# A nanobody against a Paenibacillus WXG100 protein

The starting design is a nanobody that lays CDR2, CDR3 and nearby framework against a helical face of a WXG100 family type VII secretion target from Paenibacillus. All structures and binding outcomes here are computed predictions, not assay results.

Target: MPIRVDVGILESIARQVRSGSRQISDEGRRVNSSVQEMTWKGNAYQRFIADYQTTYTKLNRTVDQMESFADLLERVAEAFRQADLEEDRRRAEQEQREREARARARANVQK

Starting nanobody: DVQLVESGGGLVQPGGSLRLSCAASESILGDSAMAWYRQGPGEQRELVAVILTGGIRAYADSVKGRFTISRDNAKNMVYLLMSNLRPEDTAVYYCNRFESEPWGQGTQVTVSS

Modelled complex:
Amino acid sequence: MPIRVDVGILESIARQVRSGSRQISDEGRRVNSSVQEMTWKGNAYQRFIADYQTTYTKLNRTVDQMESFADLLERVAEAFRQADLEEDRRRAEQEQREREARARARANVQK
Amino acid sequence: DVQLVESGGGLVQPGGSLRLSCAASESILGDSAMAWYRQGPGEQRELVAVILTGGIRAYADSVKGRFTISRDNAKNMVYLLMSNLRPEDTAVYYCNRFESEPWGQGTQVTVSS
């Protein structure tokens, strides 16, 4: 679904994604600590640990992907801020040249 | 490397419209943020529009409300629909993945009476 957003909205989304990724990471660490404290043994335990390790790896990869997406949004937002600042500078310079041209034209008419 | 070819530029009167096209030599489906940039005479290349994976679109202030970026992943195309064109929009327009090189030849847009 295409969405049209401004720079401020991009930054807000980035903050929300980063906050969410950090919450997920923190809960994952808590679960991992509980798993590491288990004293259960046997074949059922070994199967659980294998599946758990796979899941924990995928969780951390997802957290990394969320952080990368937030970084991308911030870079896009910053790129537009810089483009908008440069456009503002260029416009101000053009307006100054136009004011100077009008002033010269008026001076010529009064002479 | 992906080759990107811009087209659709031309001479248009103020208030007019053009649609720029960007053809990719390979698939750019879903995995890349795509962008349009422009470079006016004596100016640095400036970001104009971005379309992200998932369809979020963002624009430079100078073109908001007048330009629309879109993509058609099935055809490996990115577009820039330009409306209500102004002389200030005169530039060579380039398509690329966001923050990527190299650049294509671009397509010239000239807005003049």
């Amino acid at each position: 679904m295409p969405i049209r957003v401004d720079v401020g909205i991009l930054e807000s989304i980035a903050r929300q994604v980063r906050s969410g990724s950090r919450q997920i990471s923190d809960e994952g660490r808590r679960v991992n600590s509980s798993v590491q404290e288990m004293t259960w043994k046997g074949n059922a335990y070994q199967r659980f640990i294998a599946d758990y390790q796979t899941t924990y790896t995928k969780l951390n990869r997802t957290v990394d992907q969320m952080e990368s997406f937030a970084d991308l949004l911030e870079r896009v937002a910053e790129a537009f801020r810089q483009a908008d600042l440069e456009e503002d500078r260029r416009r101000a310079e053009q307006e100054q040249r136009e004011r100077e041209a009008r002033a010269r034209a008026r001076a010529n008419v009064q002479k | 490397d992906v080759q990107l070819v811009e087209s659709g530029g031309g001479l248009v009167q103020p208030g007019g419209s053009l649609r720029l096209s960007c053809a990719a030599s390979e698939s750019i489906l879903g995995d890349s943020a795509m962008a349009w940039y422009r470079q006016g005479p004596g100016e640095q290349r400036e970001l104009v529009a971005v379309i992200l994976t998932g369809g979020i679109r963002a624009y430079a202030d100078s073109v908001k409300g007048r330009f629309t970026i879109s993509r058609d992943n099935a055809k490996n195309m990115v577009y820039l629909l330009m409306s209500n064109l102004r002389p200030e929009d005169t530039a060579v327009y380039y398509c690329n993945r966001f923050e990527s090189e190299p650049w294509g030849q671009g397509t010239q847009v000239t807005v003049s009476s």

Numbering runs sequentially along each chain, not by an antibody scheme. Binder Gly55 and Arg57 form backbone hydrogen bonds with the target's N-terminal segment, at Ile3 and Val5. Binder Leu47, Val50, Ala58 and Phe98 cover a hydrophobic stripe made of target Leu72, Val76, Ala79 and Phe80, while binder Glu43 and Glu99 form salt bridges with target Arg90 and Arg75. Each candidate is built from and compared with the incumbent, the best design so far.

## The hydrophobic stripe

The Ala58Val variant should bind the target far less tightly than the incumbent. Binder Ala58, in CDR2, rests against target Phe80. Valine adds hydrophobic bulk, which might suit an aromatic neighbour, but the variant finds no reliable placement, leaving no new contacts to explain the loss.

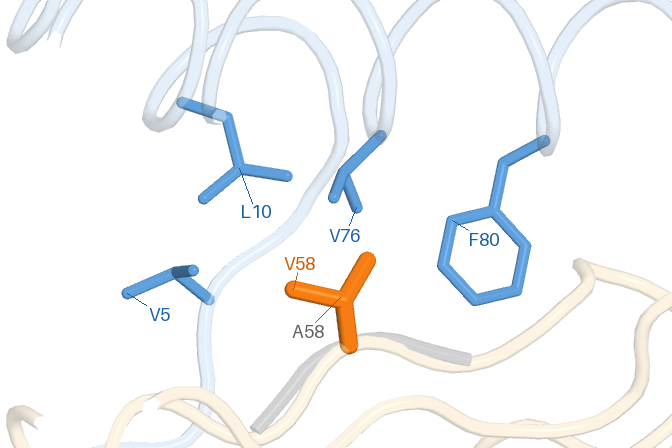
Ala58Val overlaid on the earlier pose near target Val5, Leu10, Val76 and Phe80, with the old side chain gray, the new one orange and target residues blue. Throughout, dashed lines are the polar contacts of just the one model drawn; the text counts only contacts that most of the models share.

After Phe98Leu, the binder is predicted to hold on much more loosely. The CDR3 ring spans target Leu72, Arg75, Val76 and Ala79, and with leucine the binding geometry becomes uncertain. A smaller, nonplanar side chain probably cannot cover that stretch of helix.

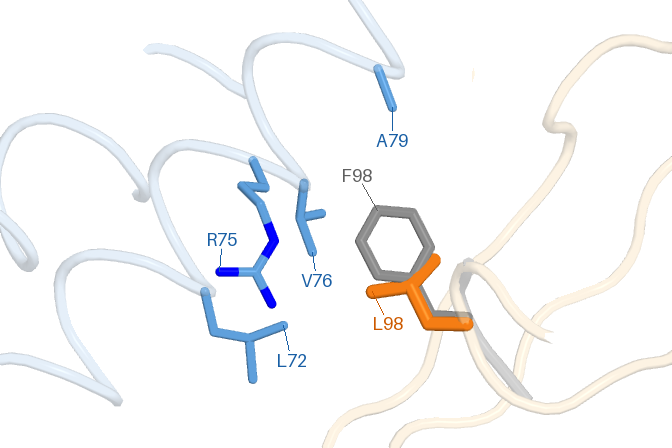
Phe98Leu overlaid on the earlier pose beside target Leu72, Arg75, Val76 and Ala79.

## CDR2 and the N-terminal segment

Predicted affinity class for Arg57Thr: improved. Threonine gives up arginine's contact with target Pro2 but keeps the backbone bonds to Ile3 and Val5. Binder Ile56 now meets target Val5, and binder Lys64 gains a salt bridge with Asp6. Beta-branched residues favor an extended backbone, which may steady this strand-like pairing. Thr57 joins the incumbent.

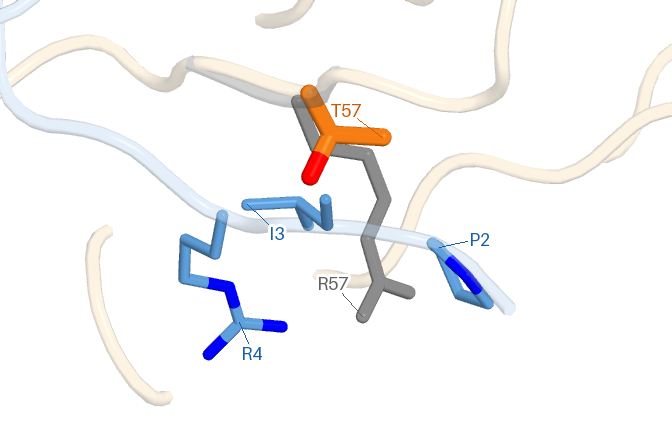
Arg57Thr beside target Pro2, Ile3 and Arg4.

Basically, Ala58Val on this Thr57 background pushes predicted binding sharply downward. Alanine's contact with target Phe80 again gives way to an unresolved complex, so threonine next door is not enough to accommodate valine.

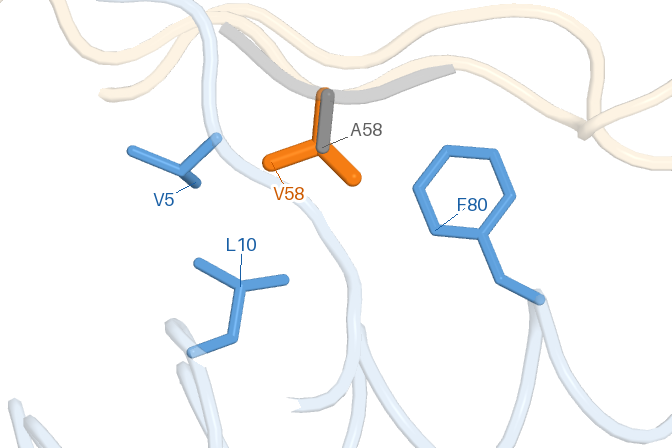
Ala58Val overlaid on the earlier pose near target Val5, Leu10 and Phe80.

The Ala33Asp + Ala58Val variant should bind more tightly than the incumbent. Val58 now reaches target Leu10 and Val76 as well as Phe80, a good hydrophobic match, while binder Val50 loses Val76. In CDR1, Ala33 sat against target Leu72, which Asp33 only grazes. Since valine alone fares badly on the same background, Asp33 appears to make it workable, though the contacts don't show how and Asp33 is never tested alone. Both swaps carry forward.

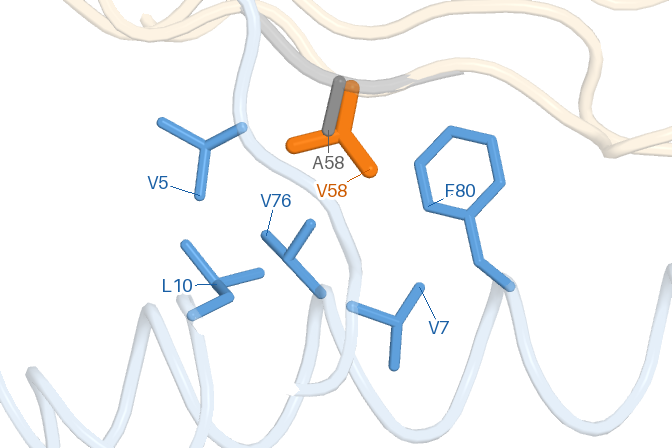
The Ala58Val swap of the pair, among target Val5, Val7, Leu10, Val76 and Phe80.

After Tyr59Trp, the modelled binder grips more loosely than the incumbent. Either CDR2 ring lies against target Arg4, as aromatics often do with arginine, but binder Lys64 loses its salt bridge to Asp6 and moves away from Arg4. The larger indole may disturb this edge of the interface.

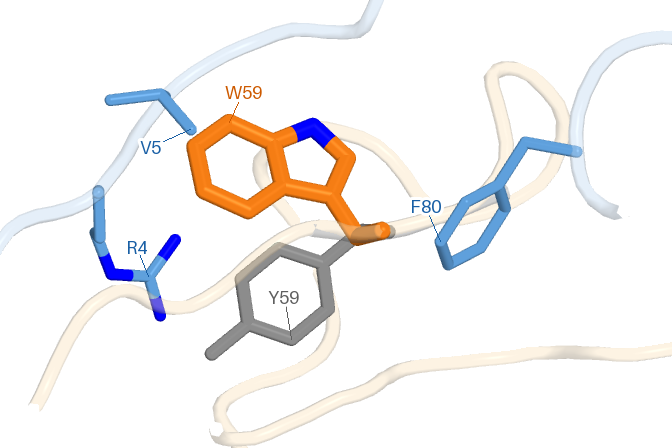
Tyr59Trp near target Arg4, Val5 and Phe80.

Predicted affinity class for Thr57Arg: compromised. This reversion keeps the backbone bonds and adds contact with target Pro2 and Arg4, but brings two positive side chains together. The bridge from binder Lys64 to target Asp6 also disappears. Those costs plausibly outweigh the extra packing.

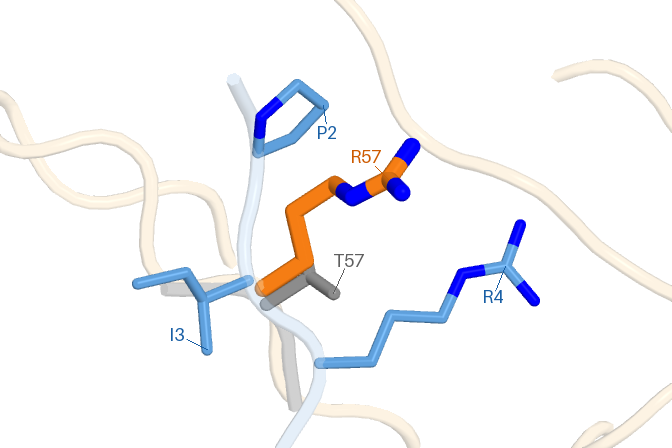
Thr57Arg beside target Pro2, Ile3 and Arg4.

Basically, Thr57Ile moves predicted binding nowhere. Isoleucine preserves the backbone bonds and touches target Pro2, while binder Leu52 picks up Leu72. The tie suggests that beta-branching matters more than threonine's hydroxyl. The incumbent keeps Thr57.

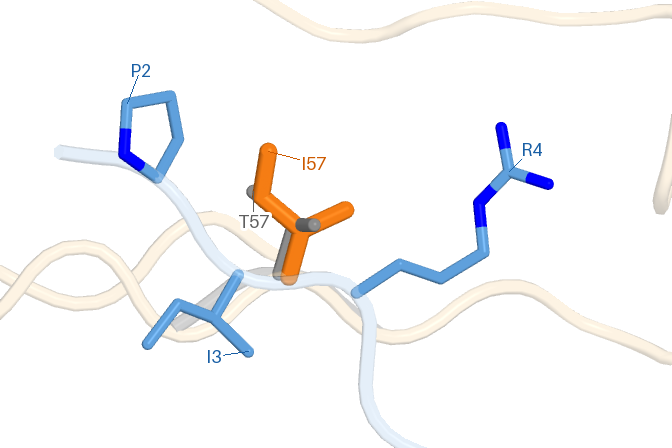
Thr57Ile beside target Pro2, Ile3 and Arg4.

The Thr57Asp variant should bind less tightly than the incumbent. Aspartate retains the backbone bonds and contacts target Arg4, yet forms no salt bridge with it, and binder Lys64 lets go of Asp6. With both charges faring worse than threonine, aspartate's poor strand preference is a likelier explanation than charge alone.

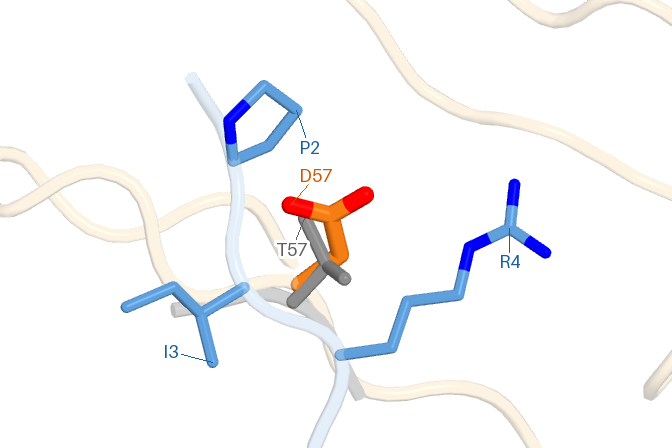
Thr57Asp beside target Pro2, Ile3 and Arg4.

## The CDR2 tip and its neighbours

After Gly54Val, the binder is expected to hold on more tightly. Glycine makes no lasting contact, whereas valine reaches target Phe69, and binder Ile51 settles against Pro2. Covering an unused aromatic surface with a compact hydrophobic group probably supplies the gain. Val54 enters the incumbent.

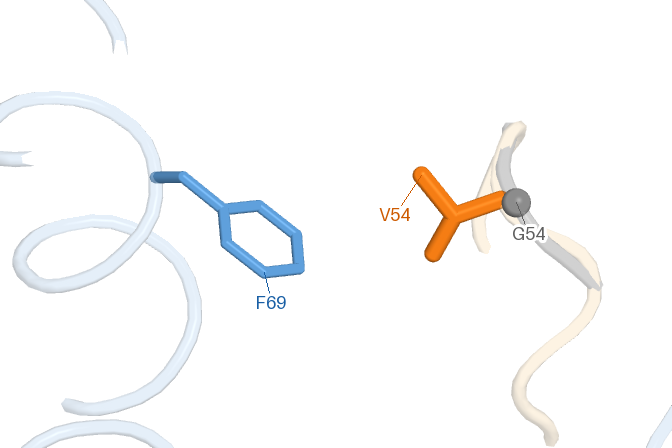
Gly54Val next to target Phe69.

Predicted affinity class for Val50Gly + Phe98Leu: severely compromised. Binder Val50 covered target Phe80, and Phe98 the stretch from Leu72 to Ala79. With both trimmed, no dependable complex emerges, presumably because too much hydrophobic surface is gone. Phe98Leu was already damaging alone, so glycine's share is unknown.

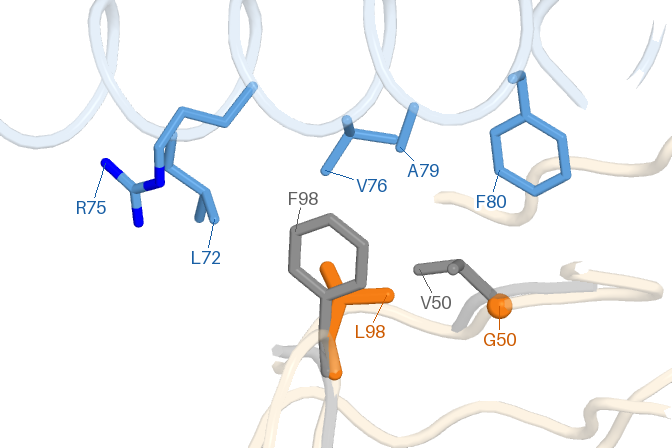
Val50Gly + Phe98Leu overlaid on the earlier pose along target Leu72, Arg75, Val76, Ala79 and Phe80.

Basically, Leu52Trp + Thr57Pro sends predicted binding steeply downward. Binder Leu52 only brushed target Leu73 and Val76, Thr57 paired with Ile3 and Val5, and the variant has no settled pose. Proline lacks the backbone NH that such pairing uses, and tryptophan may crowd the helix. Either could be responsible.

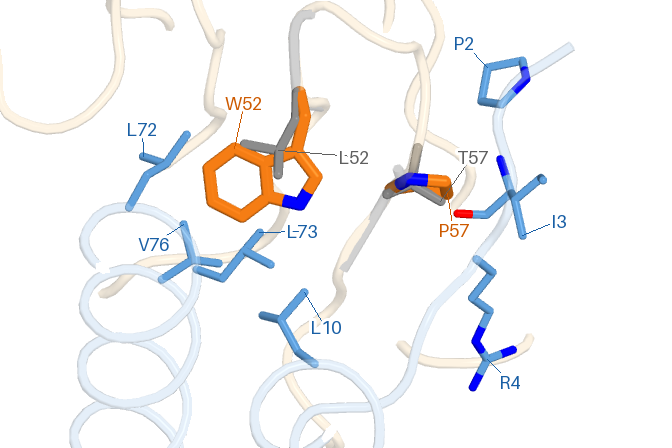
Leu52Trp + Thr57Pro overlaid on the earlier pose near target Pro2, Ile3, Arg4, Leu10, Leu72, Leu73 and Val76.

The Thr57Phe variant should bind less tightly than the incumbent. The backbone bonds survive and the ring spreads over target Pro2, Ile3 and Arg4, but binder Ile51 loses Pro2. The ring may simply displace useful packing while giving up beta-branching.

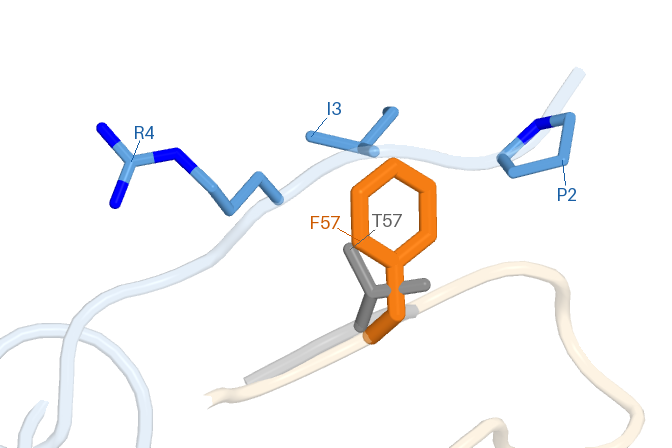
Thr57Phe beside target Pro2, Ile3 and Arg4.

After Thr57Asp + Val58Phe, the modelled binder holds on far more loosely. Phe58 contacts target Leu10 and Phe80 instead of Val76 and Phe80. Meanwhile the N-terminal pairing unravels: binder residues 55 and 57 lose their backbone bonds, and Ile51 and Ile56 lose their packing. Asp57 alone kept its bonds on an earlier incumbent, so the bulky ring may be prying the chains apart, although it is not tested separately.

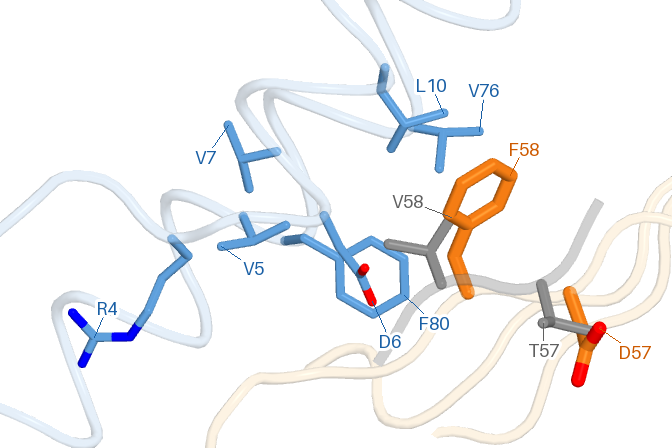
Thr57Asp + Val58Phe among target Arg4, Val5, Asp6, Val7, Leu10, Val76 and Phe80.

Predicted affinity class for Leu52Met + Gly55Arg: unaltered. Flexible Met52 contacts target Leu72 and Leu73 more fully than leucine did, and Arg55 adds Pro2 while keeping the backbone bond to Ile3. Binder Val58 loses Val76, so gains and losses may cancel. Neither swap is kept.

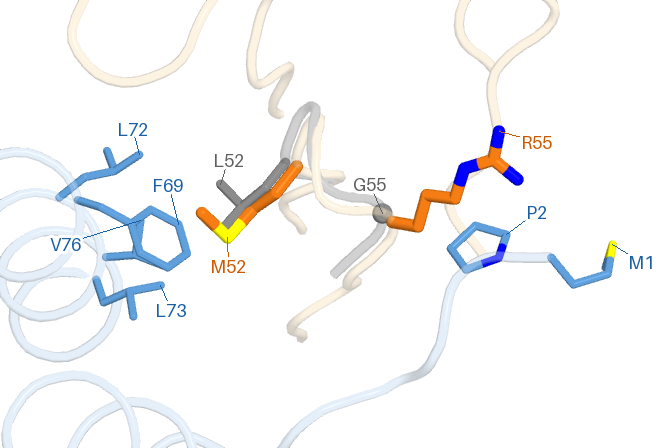
Leu52Met + Gly55Arg near target Met1, Pro2, Phe69, Leu72, Leu73 and Val76.

Basically, Gly55Ser leaves predicted binding where it was. Serine makes the same backbone bond to target Ile3 and adds nothing else, suggesting that this position works mainly through its main chain. Gly55 stays.

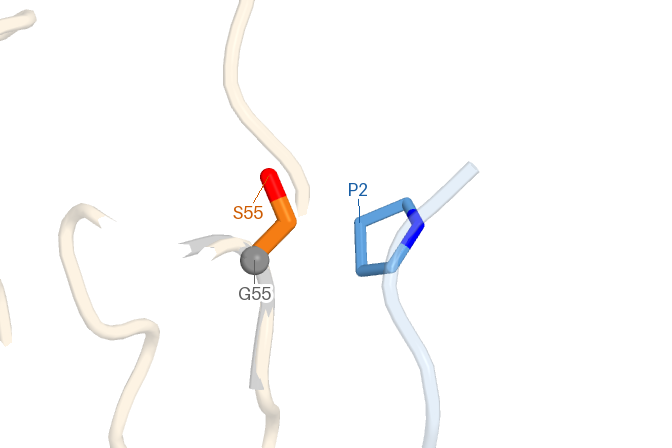
Gly55Ser beside target Pro2.

## The flanks of CDR2

The Leu52Phe variant should bind far less tightly than the incumbent. Where leucine made only glancing contact, the ring engages target Leu10, Leu72, Leu73 and Val76. However, binder Ile51 loses Pro2, Val54 loses Phe69, and Val58 loses Val76. A rigid ring here seems to gain its own contacts by lifting its neighbours off theirs.

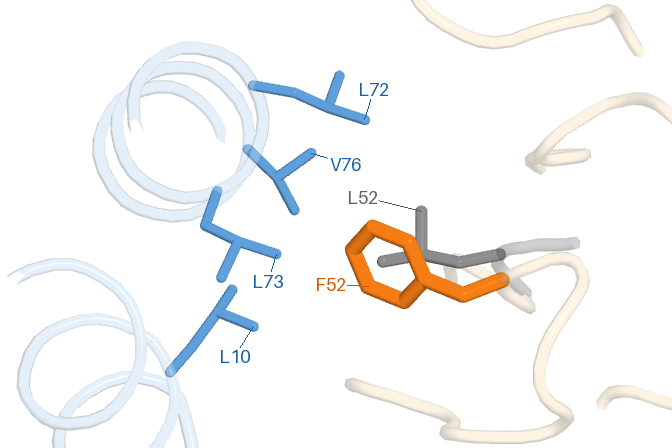
Leu52Phe among target Leu10, Leu72, Leu73 and Val76.

After Tyr59Trp, now on the Val54 background, the binder is predicted to hold on more loosely. Tryptophan again lies against target Arg4 as tyrosine does, and binder Lys64 again loses Asp6. The repeat supports the idea that the larger ring costs that salt bridge.

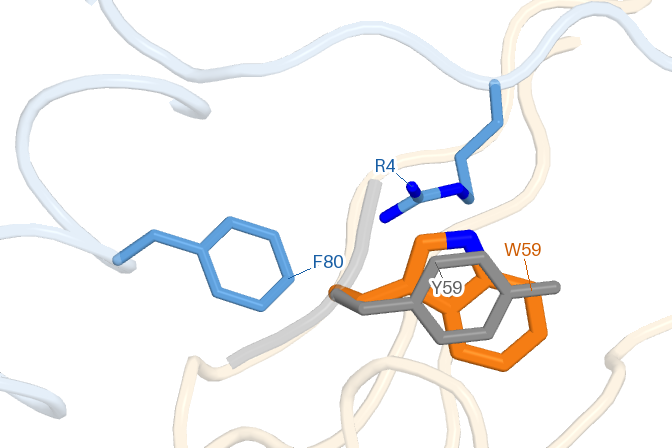
Tyr59Trp near target Arg4 and Phe80.

## What this target wants

The best design carries Ala33Asp + Gly54Val + Arg57Thr + Ala58Val and is predicted to bind far better than the start, with a confidently modelled interface.

Final nanobody: DVQLVESGGGLVQPGGSLRLSCAASESILGDSDMAWYRQGPGEQRELVAVILTVGITVYADSVKGRFTISRDNAKNMVYLLMSNLRPEDTAVYYCNRFESEPWGQGTQVTVSS

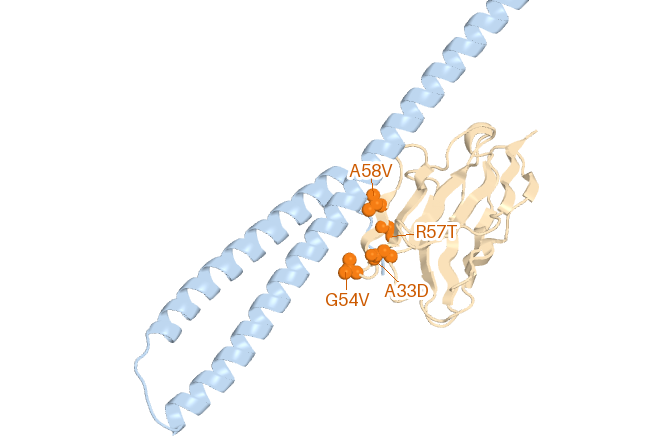
The whole final complex, with the target pale blue, the binder pale orange and side chains that differ from the start as orange spheres.

The predictions favor a CDR2 backbone paired with target Ile3 and Val5 through binder positions 55 and 57. Position 55 tolerates some variety, while 57 does best with beta-branched threonine or isoleucine.

On the hydrophobic face, they favor Phe98 across target Leu72 to Ala79, a compact Val54 against Phe69, and Val58 against Val76 and Phe80, the last only in company with Asp33. Around the edge, the best model keeps Tyr59 against target Arg4 and salt bridges from binder Glu43, Lys64 and Glu99 to target Arg90, Asp6 and Arg75.

They disfavor leucine at 98, charged or aromatic residues at 57, phenylalanine at 52 and tryptophan at 59. Pairs containing Gly50, Trp52, Pro57 or Phe58 also fare badly, though the blame is not isolated. Above all, avoid added bulk that makes new contacts at the expense of its neighbours.